Side-chain substitutions in a minibinder against a bacterial N-acetyltransferase

The target was bacterial [ribosomal protein bS18]-alanine N-acetyltransferase.

Target sequence: MDNRLEEITICPMSESDLDGVLAIEINSFPRPWTRTHFLAELEAPHSFPLVALDAENNVMGYICPMLVLDEGHILDVAVHSNYRGKGVGRMLVERVLYDCSEKGAEFVSLEVRLSNESAIGLYRQLGFVETGRRKAYYENGEDALLMEYIY

Starting sequence of the 90-residue minibinder: MSRKEEAARAWEVFEEIVAELAGMRDGGPEWRDIFMLVRYLYTVAESDPEAYRRLRAEYAGDIEEVKRKAGPDLARDLDELLEKIAAALR

Co-folded model of the target and the binder:
């Protein structure tokens, strides 16, 4: 019996989640989105941000997709370091793939650092394929790998 | 809420974002900045095509500056999405 297998709830992001979301965002990205950006996401059309919550409503992770016409894009996704390895990222991406399909997307795209082997591995397991590369894209000179899930 | 009200709200957010991105001095727009901008452009286009045409004309210079700061790869992404929106309005 593993007590770390807490119930994980995937639900729409709300304003009450933003403190937890921002804490993760600040620790995950060199140029983090601000509270104002996330507040705008909550009201934006064609945006359907999600959070993963534990049984005590702590934010385990979040994802910010968008859909323009037939193109889905994952703009932001992060999992709190204390909750990695528990399937949170997979659940968030799977839910976005489902929601984008219901909204008429033909594909969902993302960018990821080449060094992020665990994320790339997850995306491949979910059915994303590599579609391109941007050389020296990130601040440290690292390439970005472009990946798409095609329905 | 009315479609014109939805377009007006999206226009306001677009104005804030485009000014921020066009005004960047260190680095440039990233993937998520460009696609966020496009989402608000698409929202205006979908909700009020006349407002969208005015917005595109009024902010054409700002959009070009965003593309210059973003670099060729992201500028191409932006142009491709803008062309898809234009095709959808025809």
């Amino acid at each position: 019996m593993d007590n770390r297998l807490e119930e994980i709830t995937i639900c729409p992001m709300s304003e009450s989640d933003l403190d937890g979301v921002l804490a993760i965002e600040i620790n995950s990205f060199p140029r983090p989105w601000t509270r104002t950006h996330f507040l705008a996401e909550l009201e934006a059309p064609h945006s359907f941000p999600l959070v993963a919550l534990d049984a005590e409503n702590n934010v385990m992770g979040y994802i910010c997709p968008m859909l323009v016409l037939d193109e889905g894009h994952i703009l932001d996704v992060a999992v709190h370091s204390n909750y990695r390895g528990k399937g949170v990222g997979r659940m968030l991406v799977e839910r976005v793939l489902y929601d984008c399909s219901e909204k008429g997307a033909e594909f969902v795209s993302l960018e990821v650092r080449l060094s992020n082997e665990s994320a790339i591995g997850l995306y491949r397991q979910l059915g994303f394929v590599e579609t391109g590369r941007r050389k020296a894209y990130y601040e440290n000179g690292e390439d970005a790998l472009l990946m798409e899930y095609i329905y | 809420m009315s479609r014109k009200e939805e377009a007006a709200r999206a226009w306001e957010v677009f104005e804030e974002i485009v000014a921020e991105l066009a005004g960047m001095r260190d680095g440039g727009p990233e993937w998520r900045d460009i696609f966020m901008l496009v989402r608000y452009l698409y929202t205006v286009a979908e909700s009020d095509p006349e407002a969208y045409r005015r917005l595109r004309a009024e902010y054409a210079g700002d959009i070009e500056e965003v593309k210059r700061k973003a670099g060729p790869d992201l500028a191409r992404d932006l142009d491709e999405l803008l062309e898809k929106i234009a095709a959808a309005l025809r």

Nothing was measured experimentally; all structures and binding effects were computational predictions.

(1) Methionine in place of binder Phe35 was predicted to improve binding over the starting design. Both side chains, projecting from helix 2, packed against Met66, His73 and Leu75 on the target's strands, so the flexible thioether may simply have fitted this largely nonpolar patch more easily than a rigid ring. Elsewhere, binder Tyr42 gained a hydrogen bond to the backbone of target Leu69, while binder Glu30 lost its salt bridge to target Arg31. This variant became the current lead.

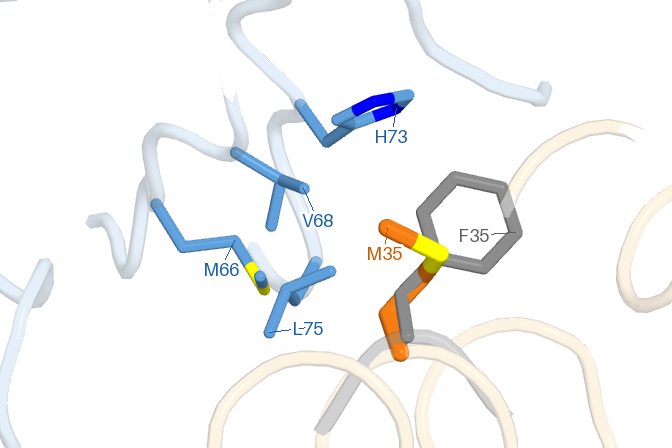
Methionine (orange, new) in place of binder Phe35 (gray, old), with target Met66, Val68, His73 and Leu75 in blue. Each close-up shows one of several predicted models, with close polar atoms joined by dashes; the text counts only contacts that most of the models share.

(2) With methionine in place of binder Lys84, predicted affinity decreased sharply. The lysine, on helix 4, had formed a salt bridge with target Glu71, whereas the uncharged methionine found no lasting partner. The binder also shifted, and its Met35 and Val38 lost contact with target His73 and Val68, respectively. The charge pair may therefore have helped to hold the binder in position, and Lys84 was retained.

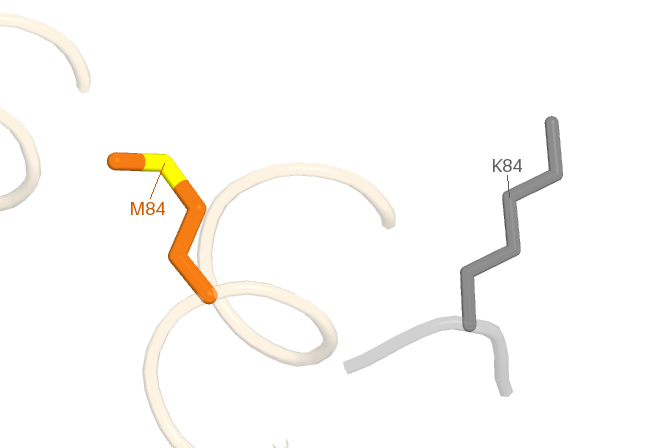
Methionine in place of binder Lys84, with the old binder superimposed on the new pose and no target residue near enough to draw.

(3) Glutamate in place of binder Met24 was predicted to impair binding and was not kept. This loop methionine had only grazed target Arg31, and the glutamate formed no stable contact despite its complementary charge. Binder Asp33 lost its salt bridge to the same arginine, while binder Arg25 brought a like charge close to it, suggesting a less favorable arrangement of charges around the loop.

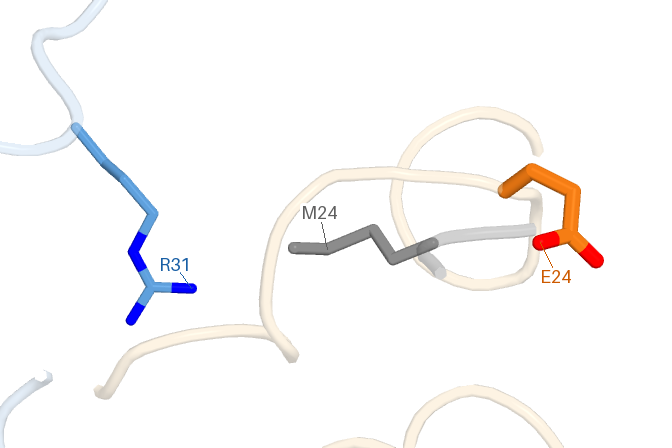
Glutamate in place of binder Met24, shown with target Arg31.

(4) Leucine in place of binder Ser47 left predicted affinity about the same. Neither residue at this helix 2 position engaged the target consistently, so the added nonpolar surface apparently had nothing there to pack against. The current lead was kept.

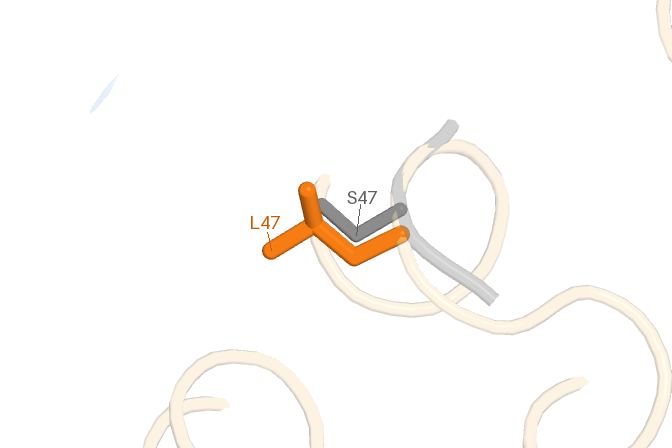
Leucine in place of binder Ser47, with no target residue close enough to show.

(5) Isoleucine in place of binder Leu41, also on helix 2, made no appreciable difference to predicted binding. The two isomers share their size and hydrophobic character, and neither made a persistent contact with the target. The substitution was not carried forward.

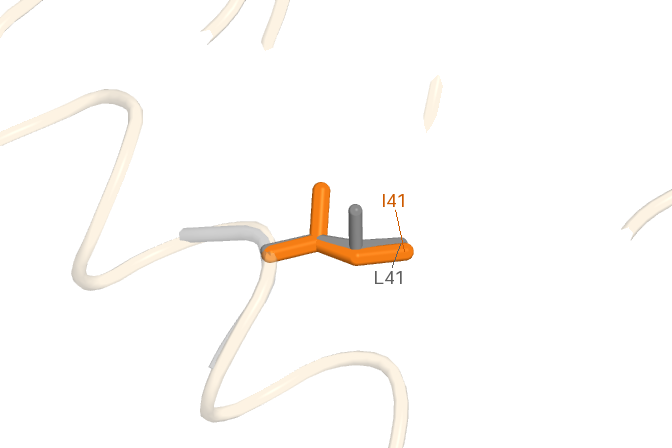
Isoleucine in place of binder Leu41, with no target residue within drawing range.

(6) The variant with isoleucine in place of binder Leu74 was predicted to bind about as well as the current lead. From helix 4, either side chain rested against target Arg134 and Tyr137, which suggested that this surface tolerated a change in aliphatic branching. Leu74 remained.

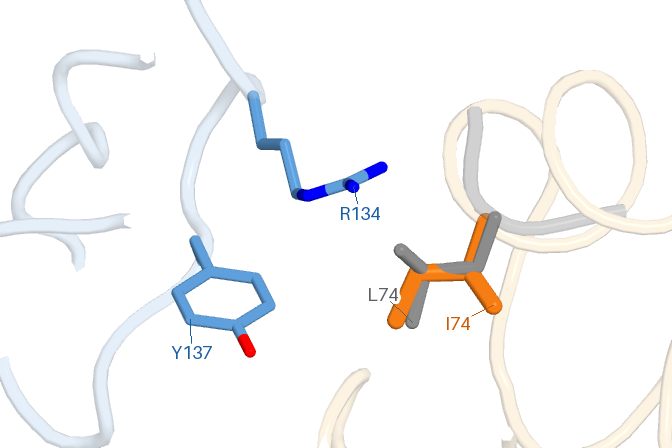
Isoleucine in place of binder Leu74, beside target Arg134 and Tyr137.

(7) Glutamine in place of binder Glu30 was predicted to leave binding essentially unchanged. The loop glutamate had made only glancing contact with target Arg31 and Tyr137, so its charge was probably contributing little in this design. The neutral amide packed against that tyrosine, while binder Tyr40 lost contact with target Pro45. The current lead stood.

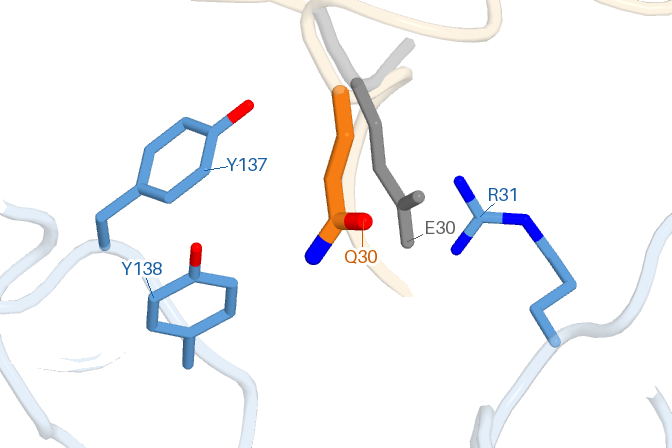
Glutamine in place of binder Glu30, with target Arg31, Tyr137 and Tyr138.

(8) Tyrosine in place of binder Met35 made the design less likely to bind, by the model. The ring still lay against target Met66, His73 and Leu75, but binder Val38 parted from target Val68, and binder Tyr42 lost its hydrogen bond to the target Leu69 backbone. Together with the result for phenylalanine, this suggested that an aromatic ring here compromised the seating of the neighboring helical turns. Met35 was kept.

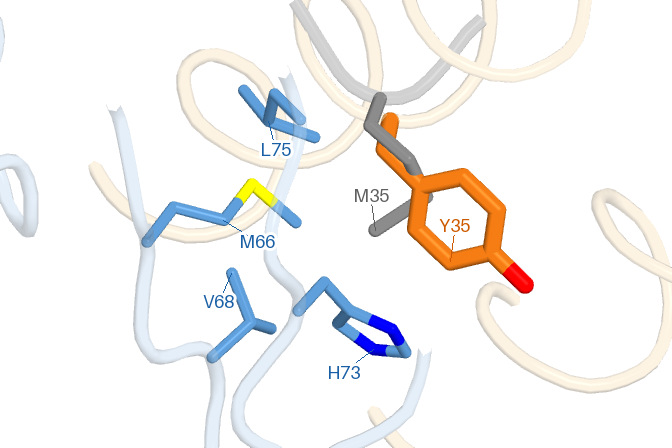
Tyrosine in place of binder Met35, among target Met66, Val68, His73 and Leu75.

(9) This trial combined tyrosine in place of binder Met35 with isoleucine in place of binder Arg39, and the variant was predicted to bind worse. The arginine, on helix 2, had formed a salt bridge with target Glu41 and packed against target Ala44, Pro45 and Met66. Isoleucine could not pair with the acid and instead lay against target His46 and Met66, while the tyrosine kept the partners of Met35. Since the tyrosine was unfavorable alone, the isoleucine had evidently failed to rescue it, but its own effect was unclear. Neither was adopted.

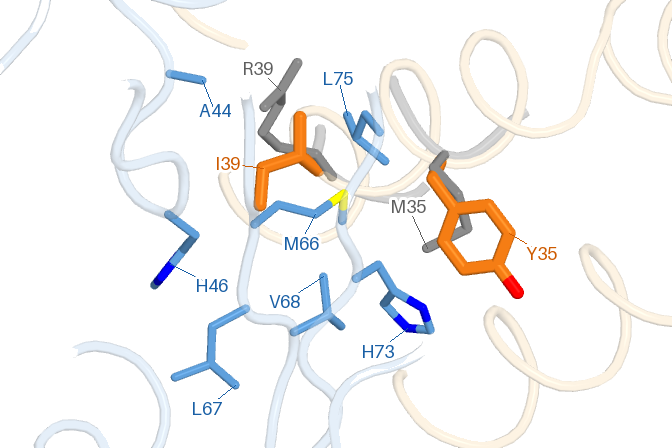
Tyrosine and isoleucine in place of binder Met35 and Arg39, with target residues including Ala44, His46, Met66, His73 and Leu75.

(10) Glycine in place of binder Arg39, together with leucine in place of binder Ser47, greatly decreased predicted affinity. Glycine lost the salt bridge to target Glu41 and merely brushed target His46, Met66 and Val68; the leucine made no stable contact, and the binder adopted a different pose. Removing the arginine side chain may have contributed, but although Leu47 had been neutral alone, an effect of the combination could not be excluded. The current lead was unchanged.

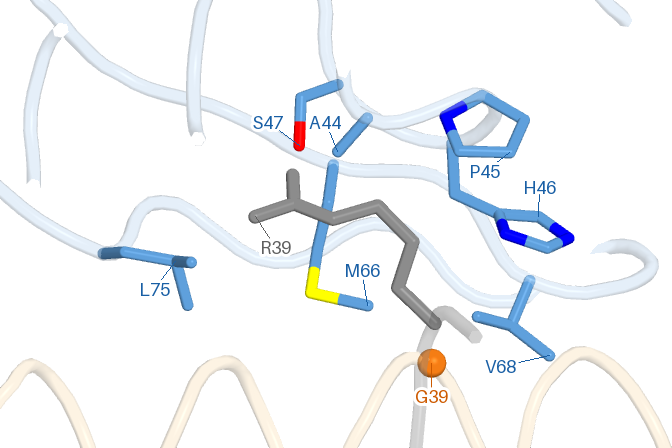
Glycine in place of binder Arg39, with target residues including Ala44, Pro45, His46, Met66 and Val68.

(11) Phenylalanine in place of binder Leu74 was predicted to impair binding and was set aside. Packing against target Arg134 and Tyr137 persisted, although binder Tyr40 lost contact with target Pro45. That loss had also accompanied the neutral seventh trial, so the contacts offered little explanation. The ring may have been too bulky for a site that accepted leucine and isoleucine.

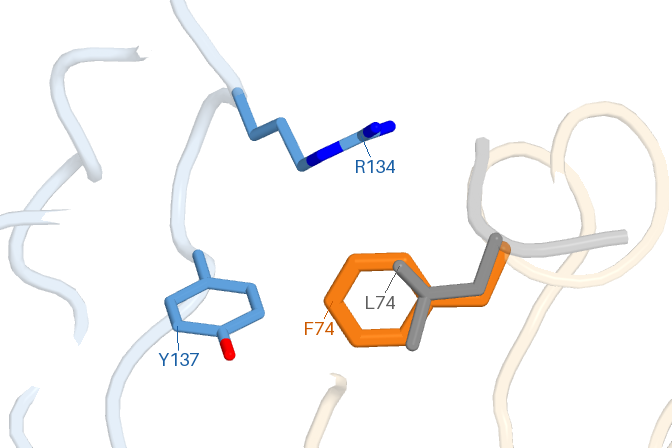
Phenylalanine in place of binder Leu74, beside target Arg134 and Tyr137.

(12) With isoleucine in place of binder Glu30, the design was predicted to bind worse. Marginal contacts with target Arg31 and Tyr137 gave way to a backbone hydrogen bond with the tyrosine, and binder Pro29 settled against target Tyr137 and Tyr138. However, binder Arg39 lost its packing against target Ala44 and Pro45, and binder Tyr42 its hydrogen bond to target Leu69. Unlike glutamine, the β-branched residue may have reshaped the loop at the expense of helix 2. Glu30 was retained.

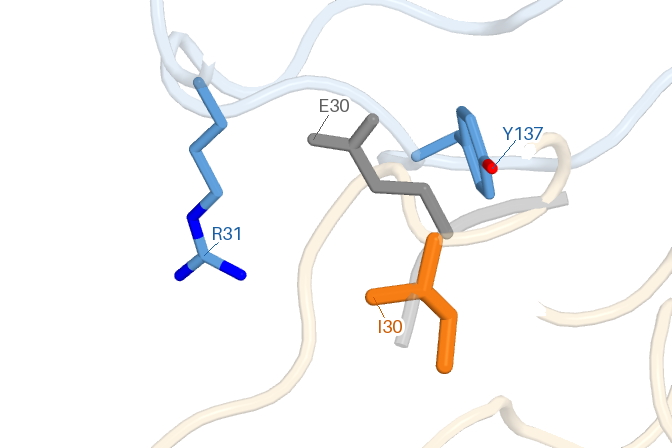
Isoleucine in place of binder Glu30, with target Arg31 and Tyr137.

(13) Proline in place of binder Glu46 made the design far less likely to bind, by the model, and was rejected. The glutamate had hydrogen-bonded to target His46, whereas the variant could not be placed reliably on the target. Proline lacks both the carboxylate and a backbone amide hydrogen, so it plausibly removed that bond and distorted helix 2 as well.

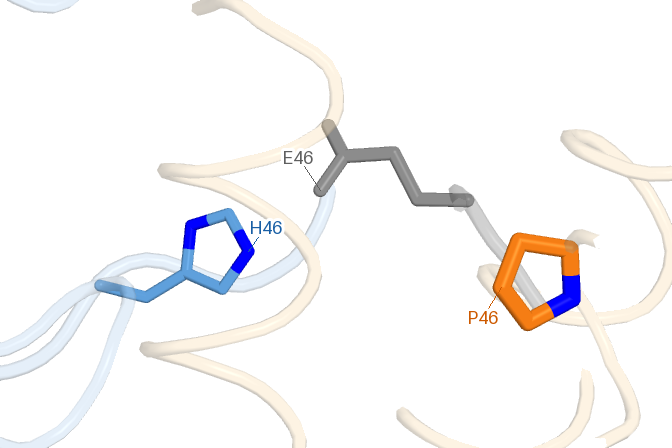
Proline in place of binder Glu46, with the variant overlaid on the earlier design's pose and target His46 shown.

(14) Glutamine in place of binder Met35 and leucine in place of binder Val38 were together predicted to impair binding severely. Glutamine preserved the packing against target Met66, His73 and Leu75 and added a hydrogen bond to the histidine, but leucine, one helical turn along, lost the contact that valine had made with target Val68. Binder Tyr42 also lost its hydrogen bond to target Leu69. Burial of a polar amide, a poor fit of the larger leucine, or both could have been responsible. Neither substitution was kept.

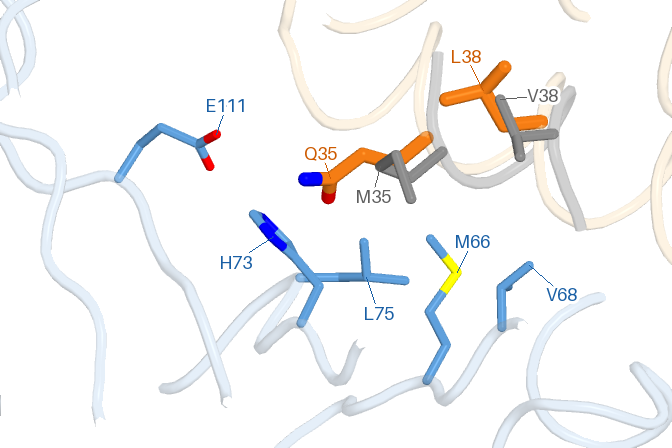
Glutamine and leucine in place of binder Met35 and Val38, with target Met66, Val68, His73, Leu75 and Glu111.

(15) With lysine in place of binder Ala22 and glycine in place of binder Arg39, predicted affinity increased. Position 22, on helix 1, had no stable target contact before or after, and glycine gave up the salt bridge to target Glu41, only skimming target His46 and Met66. Binder Met35 also lost contact with target Met66. In exchange, binder Arg9 formed a salt bridge with target Glu43, and binder Glu20 and Met36 packed against target His37 and Glu41, respectively. Removing the long side chain may have let the binder settle differently against this target helix. Given the tenth trial, however, the effect of glycine appeared to depend on context, and neither substitution could be credited alone. The pair was carried forward in the current lead.

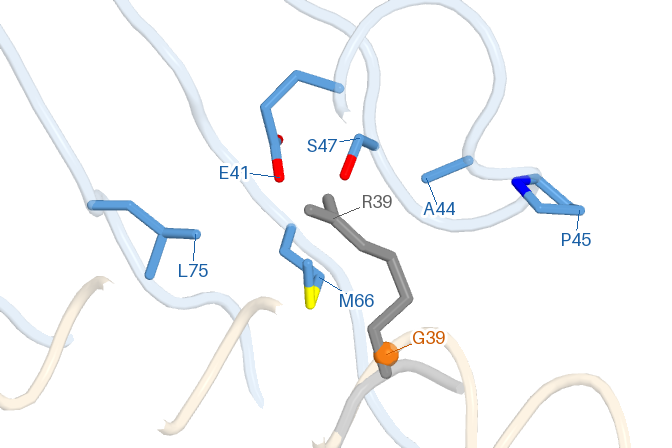
Glycine in place of binder Arg39, with target residues including Glu41, Ala44, Pro45 and Met66.

(16) Phenylalanine in place of binder Trp31 had little effect on predicted binding. Either residue at this helix 2 position packed against target Glu111 and made a backbone hydrogen bond to target Tyr137, so the smaller ring seemed sufficient. The current lead kept its tryptophan.

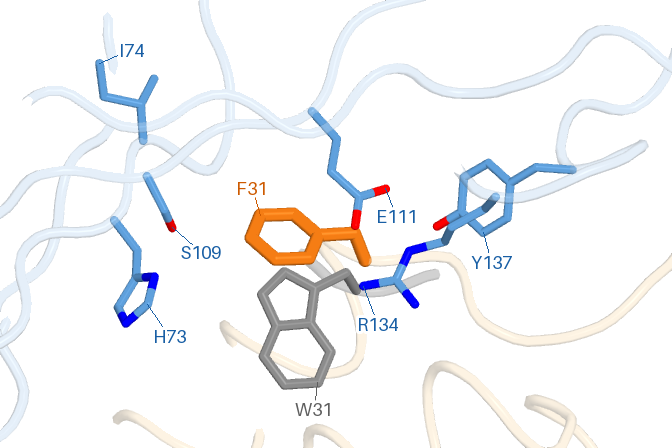
Phenylalanine in place of binder Trp31, with target residues including His73, Ser109, Glu111 and Tyr137.

The best design overall was that of trial 15, with lysine in place of Ala22, methionine in place of Phe35 and glycine in place of Arg39. It was predicted to bind far better than the starting design, and its interface was modelled with confidence.

Final sequence: MSRKEEAARAWEVFEEIVAELKGMRDGGPEWRDIMMLVGYLYTVAESDPEAYRRLRAEYAGDIEEVKRKAGPDLARDLDELLEKIAAALR

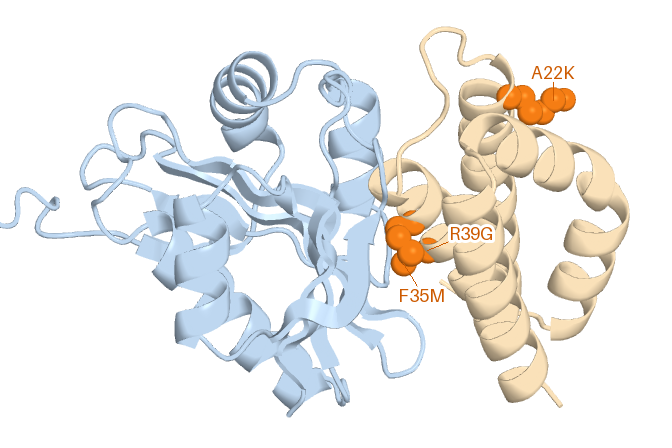
The final complex, with the target in pale blue, the binder in pale orange and side chains that differ from the start as orange spheres.

Taken together, the predictions favored an interface carried by binder helix 2. Position 35 was best served by flexible, nonpolar methionine against target His73 and Leu75, accompanied by Val38 and Tyr42 against target Val68, and position 31 accepted either aromatic residue tried. On helix 4, a medium-sized aliphatic side chain at position 74 suited target Arg134 and Tyr137.

The favored polar contacts joined binder Lys84 to target Glu71 and binder Glu46 to target His46. Salt bridges from binder Arg32 to target Glu25 and Asp76, and from binder Asp77 to target Arg134, appeared in both the starting and final designs but were never tested by substitution. Glycine at position 39 was favored alongside Lys22 but strongly disfavored alongside Leu47. In the binder, the predictions argued against aromatic rings at 35 and 74, glutamate at 24, isoleucine at 30, proline at 46, methionine at 84, and Gln35 combined with Leu38.